Fitting a minibinder to the helical face of a YjgF-like protein

The target, a YjgF-like protein from the leotiomyceta fungi, perhaps one domain of a longer chain, poses a problem of mixed chemistry. Its helices scatter small hydrophobic groups among glutamines and charged side chains, while the flanking loops expose both aromatic rings and carboxylates. A binder must cover the nonpolar surface without stranding polar groups away from water.

Target sequence: MKKYHSTTSPFEQRIGYYRAVRHGQQIFVSGTTAVDPTSPPSAPKILFPGDARQQAQVALTECIKAVQALGGKGAESIVRVRMFVARNDICGDVGEGFRQVLGKQNGEEFGAAATMIVVHDGFIDRDMLVEIEVDAIV

Starting binder, a helical miniprotein of 83 residues: QSSSSRSQGRHFFSNIFPVEEYKTGKYKLTKESVKYNLTFMLETFEFSPELEEKAKELLKDVDNLDKEEILARLEEIKELIKQ

Folding the sequences together gives this model.
């Protein structure tokens, strides 16, 4: 049976999707941006405009919270990360945000399979610089 | 199993608050990012009681501190993590 996790993020309500879905031992987290979850659906606010490193950190930490909410061990349970980036010139900043949250650690086996792709025309809000989805196995 | 949670908390803090890069200006230190990251750390990982107290105090004080004061407090917490 599927288990669902919702947050107060305005786009979950507007579009009709869940933050994450679990089936058996697999957890799938929806594409996540640095949107302020307390902002109203009619006026979503993007955190840290102009800062792709921090937006990547926010998106990844929100993904980690969603994994934990469905019974995962947080970052340790994540096996796949997909990062969609608004422009070529900020890929380095997004990569640094990824390294700081989920990058492998010296001397330890830690990390996930990762993809980074630049999307043409960006996202639904001009201040969104990165969108991240993850898969986890518990 | 909470043993990996403490190790990940140490890793997360050290990477999310790169104090030297803030001092040199490579990364922009903002009160908003400090508050977001401290809140996430405290909700997600286990730390020593002393470290939790220092982090909670910084979270309460951050709006009233200048950048140098925030960096000094982050360095203080970073030293506690090494213990």
């Amino acid at each position: 049976m599927k288990k669902y996790h919702s947050t107060t993020s305005p786009f979950e309500q507007r579009i009709g999707y869940y933050r994450a879905v679990r089936h058996g031992q697999q957890i799938f987290v929806s594409g996540t941006t640095a949107v302020d979850p307390t902002s109203p659906p009619s006026a979503p606010k993007i955190l840290f405009p102009g800062d792709a490193r921090q937006q990547a950190q926010v998106a990844l930490t929100e993904c980690i919270k969603a994994v934990q909410a469905l019974g995962g061990k947080g970052a340790e349970s994540i096996v796949r990360v997909r990062m969609f980036v608004a422009r070529n010139d900020i890929c380095g900043d997004v990569g640094e945000g990824f390294r700081q949250v989920l990058g492998k650690q010296n001397g330890e086996e830690f990390g996930a399979a990762a993809t980074m792709i630049v999307v043409h025309d960006g996202f639904i809000d001009r201040d969104m610089l990165v969108e991240i989805e993850v898969d986890a196995i518990v | 199993q909470s043993s990996s949670s403490r190790s990940q908390g140490r890793h997360f803090f050290s990477n999310i608050f790169p104090v030297e890069e803030y001092k040199t200006g490579k990364y922009k230190l903002t009160k908003e990012s400090v508050k977001y990251n401290l809140t996430f750390m405290l909700e997600t990982f286990e730390f020593s009681p002393e470290l939790e107290e220092k982090a909670k105090e910084l979270l309460k004080d951050v709006d009233n501190l200048d950048k140098e004061e925030i960096l000094a407090r982050l360095e203080e917490i970073k030293e506690l993590i090494k213990q």

All structures and binding effects described here come from prediction, not measurement. Each design makes substitutions in the current lead, initially the starting binder, and is compared with it.

The first design changes Glu32 to Thr and Tyr36 to His. Glu32 rests against target Phe48, while Tyr36 lies on target Val58 and hydrogen-bonds to Thr61 and Glu62. The predicted effect is to leave binding much as it was, so the lead stays. The nonpolar contacts survive and the tyrosine's hydrogen bonds vanish, suggesting that those bonds are dispensable or offset by new polar contacts elsewhere.

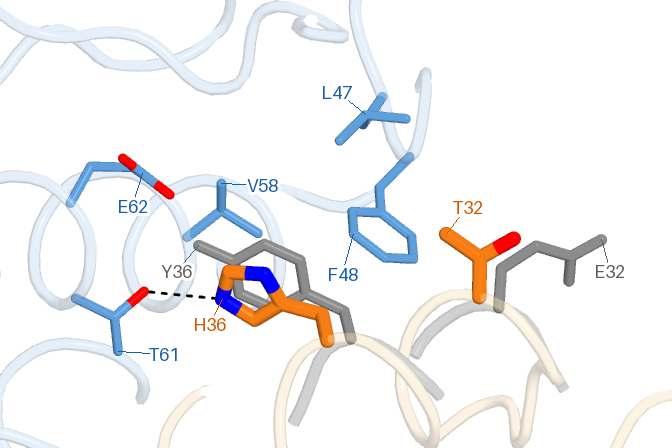
Tyr36 to His and Glu32 to Thr near target Phe48, Val58, Thr61 and Glu62, with old side chains gray, new ones orange and target residues blue. In every panel, a dashed line is a polar contact in that particular model; the text counts only contacts that most of the models share.

Next come Ser4 to Asp, Tyr27 to Asn and Lys28 to Asn. Ser4 hydrogen-bonds to target Glu76, Tyr27 touches target Arg53 and bonds to Glu96, and Lys28 grazes that arginine. Predicted binding deteriorates, and the design is dropped. It cannot be placed reliably on the target, so any explanation is tentative: Asp4 might repel the glutamate, or the loop might miss its aromatic ring.

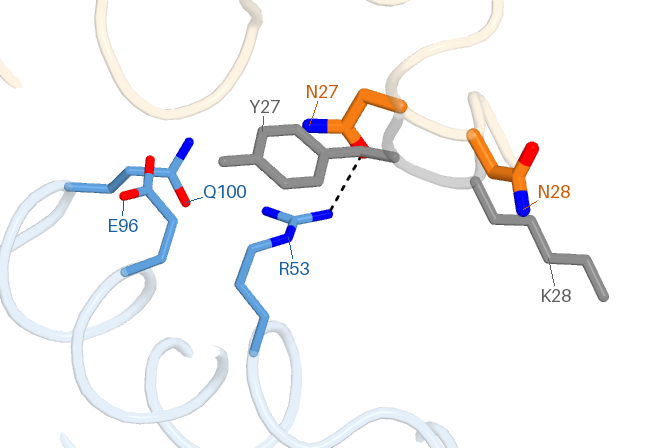
Tyr27 to Asn and Lys28 to Asn, with target Arg53, Glu96 and Gln100.

Gln8 to Asn is paired with Phe12 to Gln. Gln8 skims target Lys73, Ala75 and Glu76, and Phe12 sits on target Thr61 and Val101. The model finds the interface about as strong, and the lead stands. Asn8 has no lasting partner and Gln12 only brushes the surface; the contacts do not explain why this costs so little.

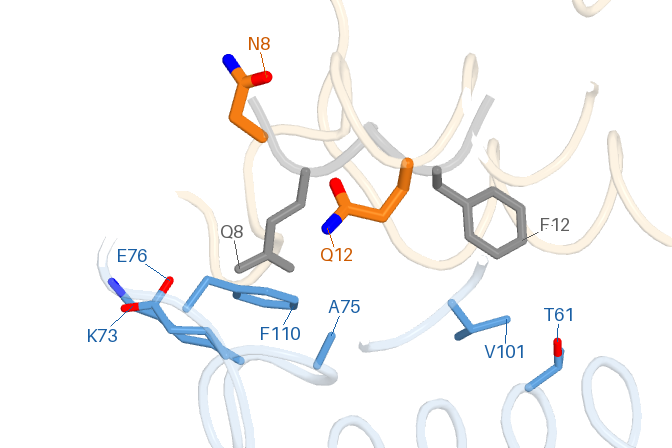
Phe12 to Gln and Gln8 to Asn, with target Thr61, Ala75, Glu76 and Val101.

Another design takes Phe40 to Leu and Glu43 to Asp. The binder's ring covers target Thr61, Ile64 and Lys65, and its glutamate just reaches that lysine. Binding is expected to stay about level, and neither substitution is kept. Leu40 gives up target Ile64 but holds the rest, so an aliphatic group appears sufficient. Asp43 remains marginal.

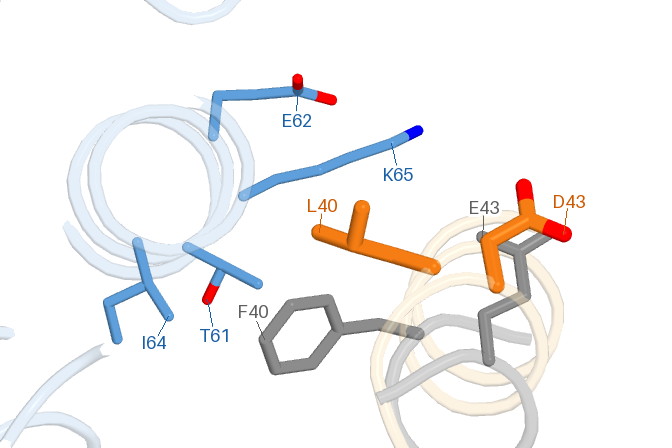
Phe40 to Leu and Glu43 to Asp, with target Thr61, Ile64 and Lys65.

Ala72 to Lys alters a binder position with no persistent target contact. Computed binding holds steady, as does the lead. The lysine finds no partner either, which probably accounts for the indifference.

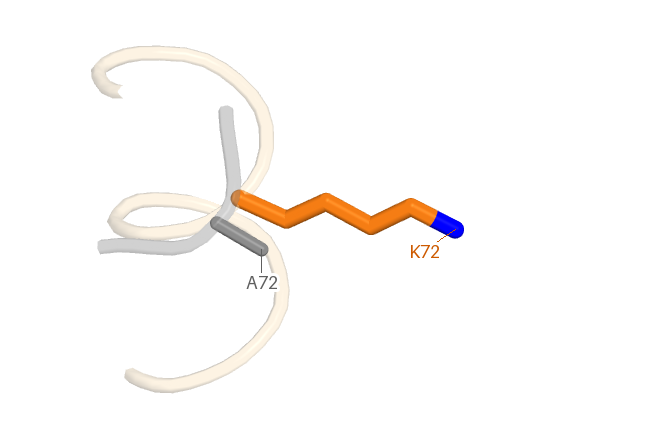
Ala72 to Lys, with no target residue near enough to draw.

Tyr22 to Trp and Phe40 to Met replace a ring at the fringe of target Arg53 and the ring over target Thr61, Ile64 and Lys65. The modelled interface is comparable, and the lead is unchanged. Trp22 makes no stable contact, while Met40 keeps the same partners as leucine, again implying that position 40 need not be aromatic.

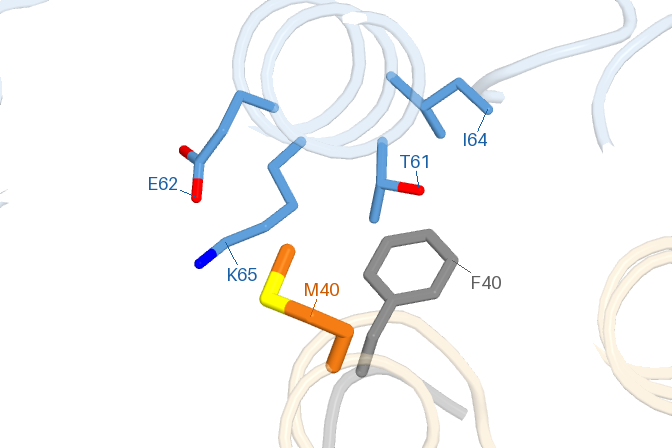
Phe40 to Met, with target Thr61, Ile64 and Lys65.

Tyr22 to Trp returns with Gln8 to His. The outgoing residues lightly touch target Arg53 and the target stretch from Lys73 to Glu76, respectively. The pair makes little difference to predicted binding and is set aside. His8 reaches target Phe110 and Trp22 stays peripheral, apparently too little extra contact to matter.

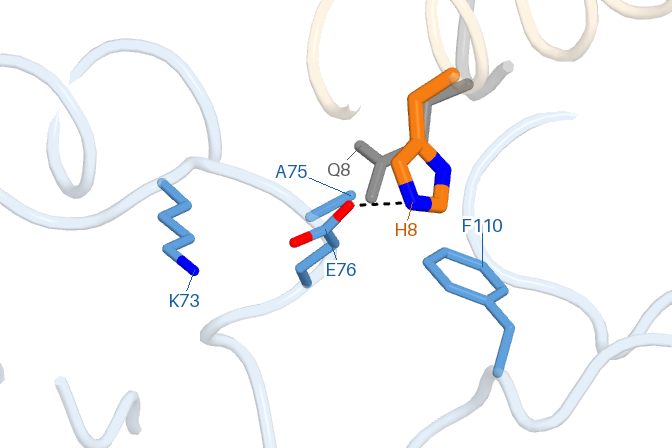
Gln8 to His, with target Lys73, Ala75, Glu76 and Phe110.

On the binder's first helix, Ser7 goes to Arg and His11 to Ile. The serine has no regular partner, and the histidine leans on target Gln105. Predicted binding improves, and this design becomes the current lead. Arg7 forms a salt bridge with target Glu108, while Ile11 keeps the glutamine contact. A long cation plausibly suits this acidic loop, although the two contributions cannot be separated.

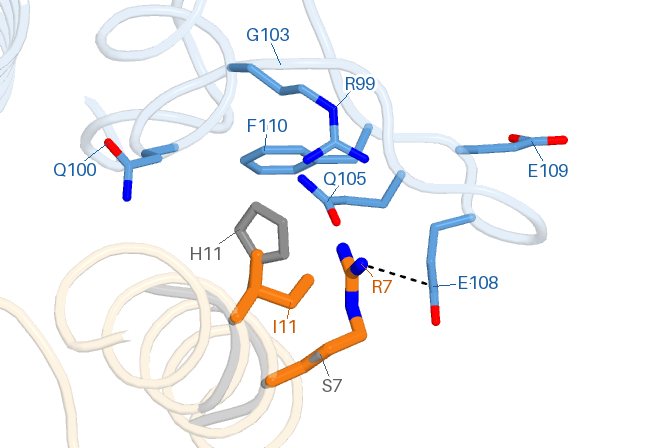
His11 to Ile and Ser7 to Arg, with target Gln105, Glu108, Glu109 and Phe110.

Tyr36 to Val accompanies Leu58 to Ile. The tyrosine engages target Val58, Thr61 and Glu62; the binder's Leu58 is not a contact residue. The model reports a similar interface strength, and the lead remains. Val36 settles on target Leu47 and Phe48, seemingly an even trade of hydrogen bonds for hydrophobic contact. Ile58 stays out of the interface.

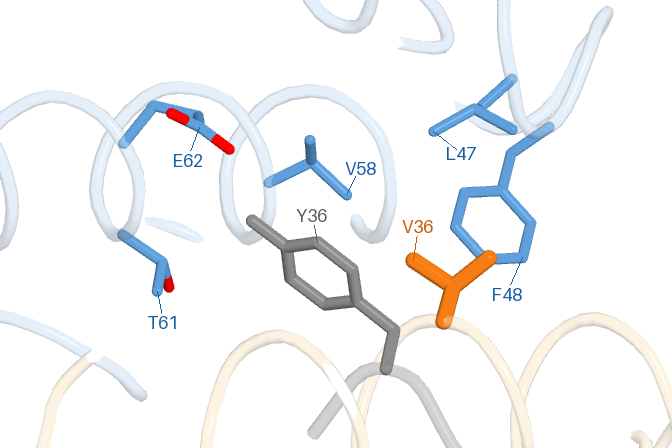
Tyr36 to Val, with target Leu47, Phe48, Val58, Thr61 and Glu62.

The same tyrosine is replaced again, now as Tyr36 to Val with Asn37 to His. Asn37 only grazes target Gln54 and Gln57. The combination is predicted to boost binding, and both substitutions are carried forward. Val36 again meets target Leu47 and Phe48, while His37 touches Phe48 and hydrogen-bonds to both glutamines. Imidazole offers a flat face and polar edges to this mixed patch. Since the previous valine design was neutral, histidine likely matters, though it may depend on its smaller neighbor.

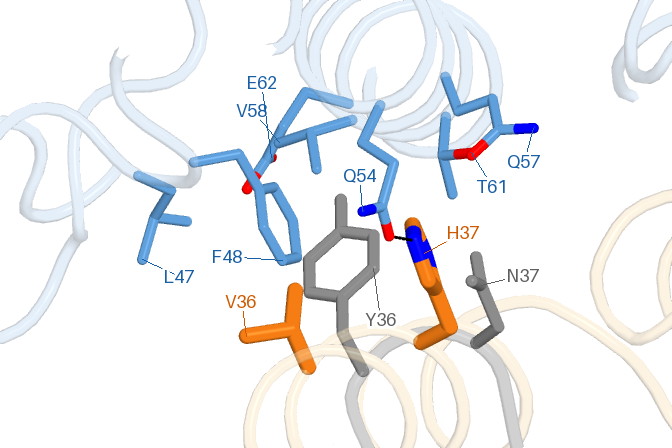
Tyr36 to Val and Asn37 to His, with target Leu47, Phe48, Gln54 and Gln57.

Ile11 to Leu and Val36 to Met exchange the residues lying on target Gln105 and on target Leu47 and Phe48. Computed binding falls, and the design is discarded. Leu11 slips off the glutamine and only brushes target Asn106. Met36 extends to target Val58, but His37 loses its hold on target Phe48 and Gln54. Poor fit at position 11 or crowding from position 36 could be responsible.

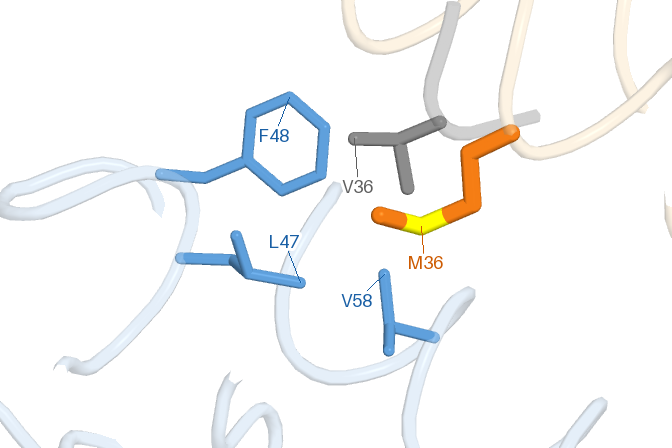
Val36 to Met, with target Leu47, Phe48 and Val58.

Tyr27 to Phe comes with Glu32 to Met. The tyrosine lies on target Arg53 and hydrogen-bonds to Glu96 and Gln100; the glutamate touches target Phe48. The model predicts a weaker interface, so both original residues stay. Phe27 still packs but lacks the bonding hydroxyl, and Met32 adds target Leu47. Binder residues 4 and 8 also lose hydrogen bonds, so the cost may be spread widely.

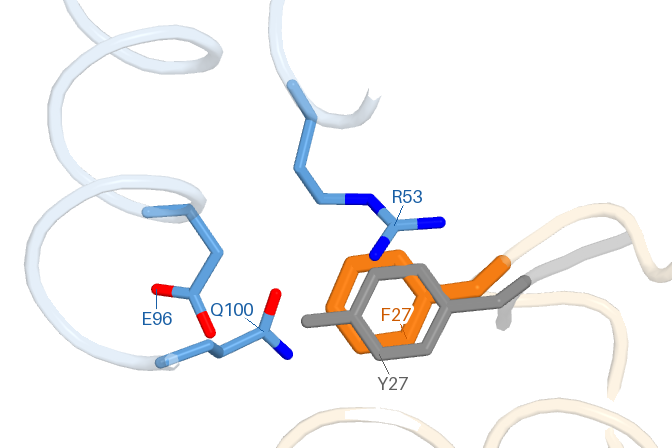
Tyr27 to Phe, with target Arg53, Glu96 and Gln100.

Ile77 to Met changes a residue in the binder's fifth helix that has no sustained target contact. The substitution raises predicted binding and enters the lead. Methionine is no more involved in the interface, so the contacts offer no explanation; an effect on the binder's fold is conceivable.

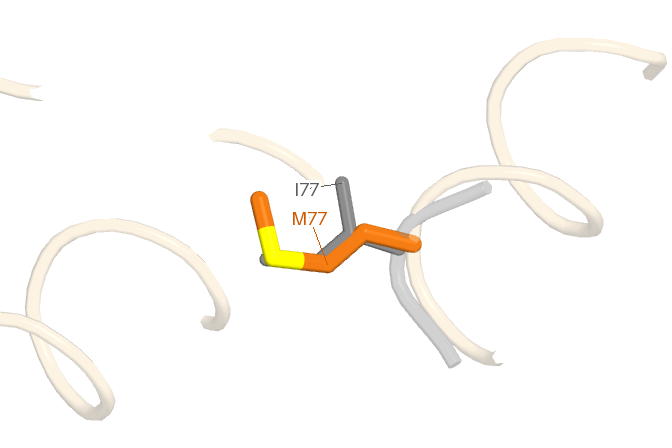
Ile77 to Met, with no target residue in range.

The following design combines Gln8 to Glu, Phe40 to Leu and Thr44 to Val. Gln8 now bonds to the target backbone at Lys73 and Ala75, Phe40 covers target Val58, Thr61 and Glu62, and Thr44 touches target Thr61, Ile64 and Lys65. Expected binding improves, giving a new lead. Glu8 bonds to the target backbone at Ala75 and Glu76, despite the like charge nearby. Leu40 rests on target Val58 and Thr61, and Val44 keeps the threonine's contacts. Backbone recognition and a less polar helix face may both help.

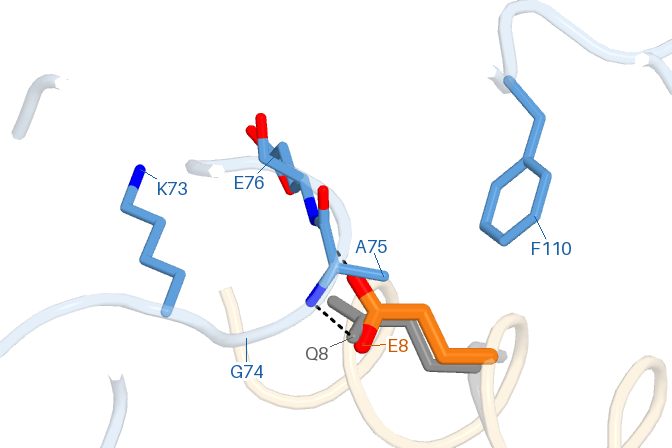
Gln8 to Glu, with target Lys73, Ala75, Glu76 and Phe110.

Val36 to Ile and Val44 to Ala resize the groups on target Leu47 and Phe48 and on target Thr61, Ile64 and Lys65. The model leaves the interface about as strong, and the lead keeps its valines. Ile36 has the same partners, whereas Ala44 retains only a backbone hydrogen bond to target Gln68. The lost packing may be minor or compensated.

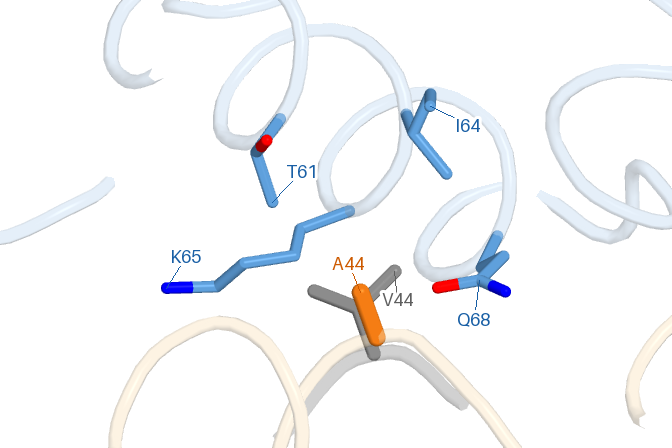
Val44 to Ala, with target Thr61, Ile64, Lys65 and Gln68.

Pro18 to Asn and Lys78 to Leu involve binder positions without consistent target contacts. Together they increase predicted binding and are adopted. Neither new residue engages the target. Glu8 gains contact with target Phe110 while Tyr27 lets go of target Glu96 and Gln100, shifts that do not clearly explain the gain.

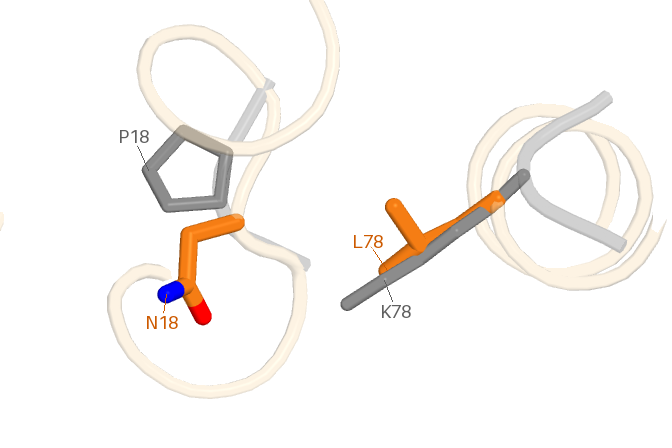
Pro18 to Asn and Lys78 to Leu, with no target residue close by.

Glu8 to Ile and Tyr27 to Trp replace the backbone-bonding glutamate and the ring on target Arg53. Modelled binding declines, and the lead is retained. Ile8 touches target Glu76 and Phe110 but cannot hydrogen-bond through its side chain, and Ile11 loses that phenylalanine. Trp27 adds contact with target Glu96. The lost backbone bonds are a possible cause, though the larger ring may share responsibility.

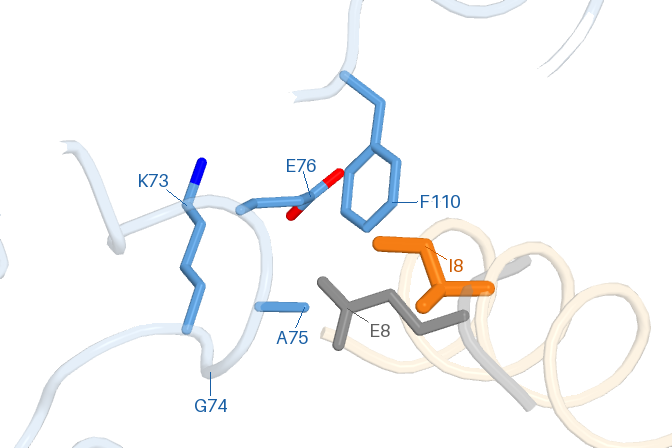
Glu8 to Ile, with target Ala75, Glu76 and Phe110.

Ile16 to His and Glu32 to Phe change the residues against target Gln57 and Phe48, respectively. The model indicates a weaker interface, and neither is kept. His16 hydrogen-bonds to target Gln57, while His37 loses its own bond there. Phe32 reaches target Leu47, while Val36 loses it. The newcomers appear to compete with existing contacts.

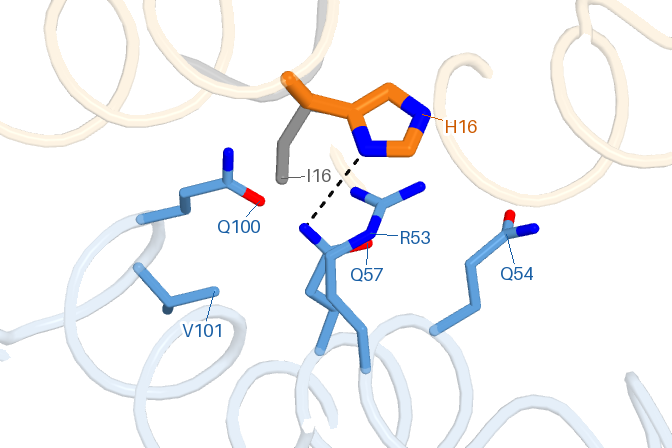
Ile16 to His, with target Arg53, Gln54 and Gln57.

Arg7 to Leu, Ile11 to His and Leu58 to Phe are made together. Arg7 pairs with target Glu108 and bonds to the Glu109 backbone, Ile11 lies on target Gln105 and Phe110, and Leu58 has no target partner. The predicted effect is reduced binding, and the design is dropped. Leu7 hardly reaches the glutamate, His11 hydrogen-bonds to it but leaves target Phe110, and Phe58 makes no contact. The new bond probably cannot replace both a salt bridge and hydrophobic packing.

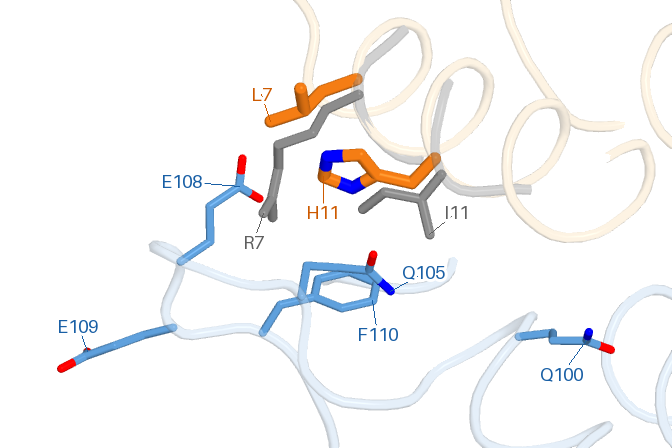
Ile11 to His and Arg7 to Leu, with target Gln105, Glu108, Glu109 and Phe110.

The best design overall is therefore the lead that acquired Asn18 and Leu78. It also carries Arg7, Glu8, Ile11, Val36, His37, Leu40, Val44 and Met77. Its interface is confidently modelled, and its predicted binding is far better than that of the starting binder.

Final sequence: QSSSSRREGRIFFSNIFNVEEYKTGKYKLTKESVKVHLTLMLEVFEFSPELEEKAKELLKDVDNLDKEEILARLEEMLELIKQ

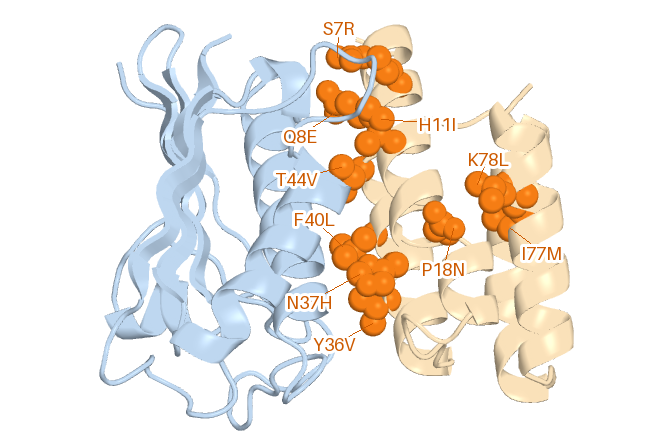
The final complex, with the target pale blue, the binder pale orange and side chains that differ from the start as orange spheres.

The predictions favor a binder that grips this target with its first and third helices. On the first, they favor arginine at position 7 for target Glu108, a hydrogen-bonding side chain at 8 for the backbone at target Ala75 and Glu76, and isoleucine at 11 for target Gln105 and Phe110. On the third, they favor a compact branched residue at 36 for target Leu47 and Phe48, histidine at 37 for target Gln54 and Gln57, and modest aliphatic groups at 40 and 44 around target Thr61. With the caveat that most substitutions were tested in groups, the changes to avoid are replacing Tyr27, putting large hydrophobic residues at 32, and introducing side chains that take their neighbors' partners or strip the polar anchors from the first helix.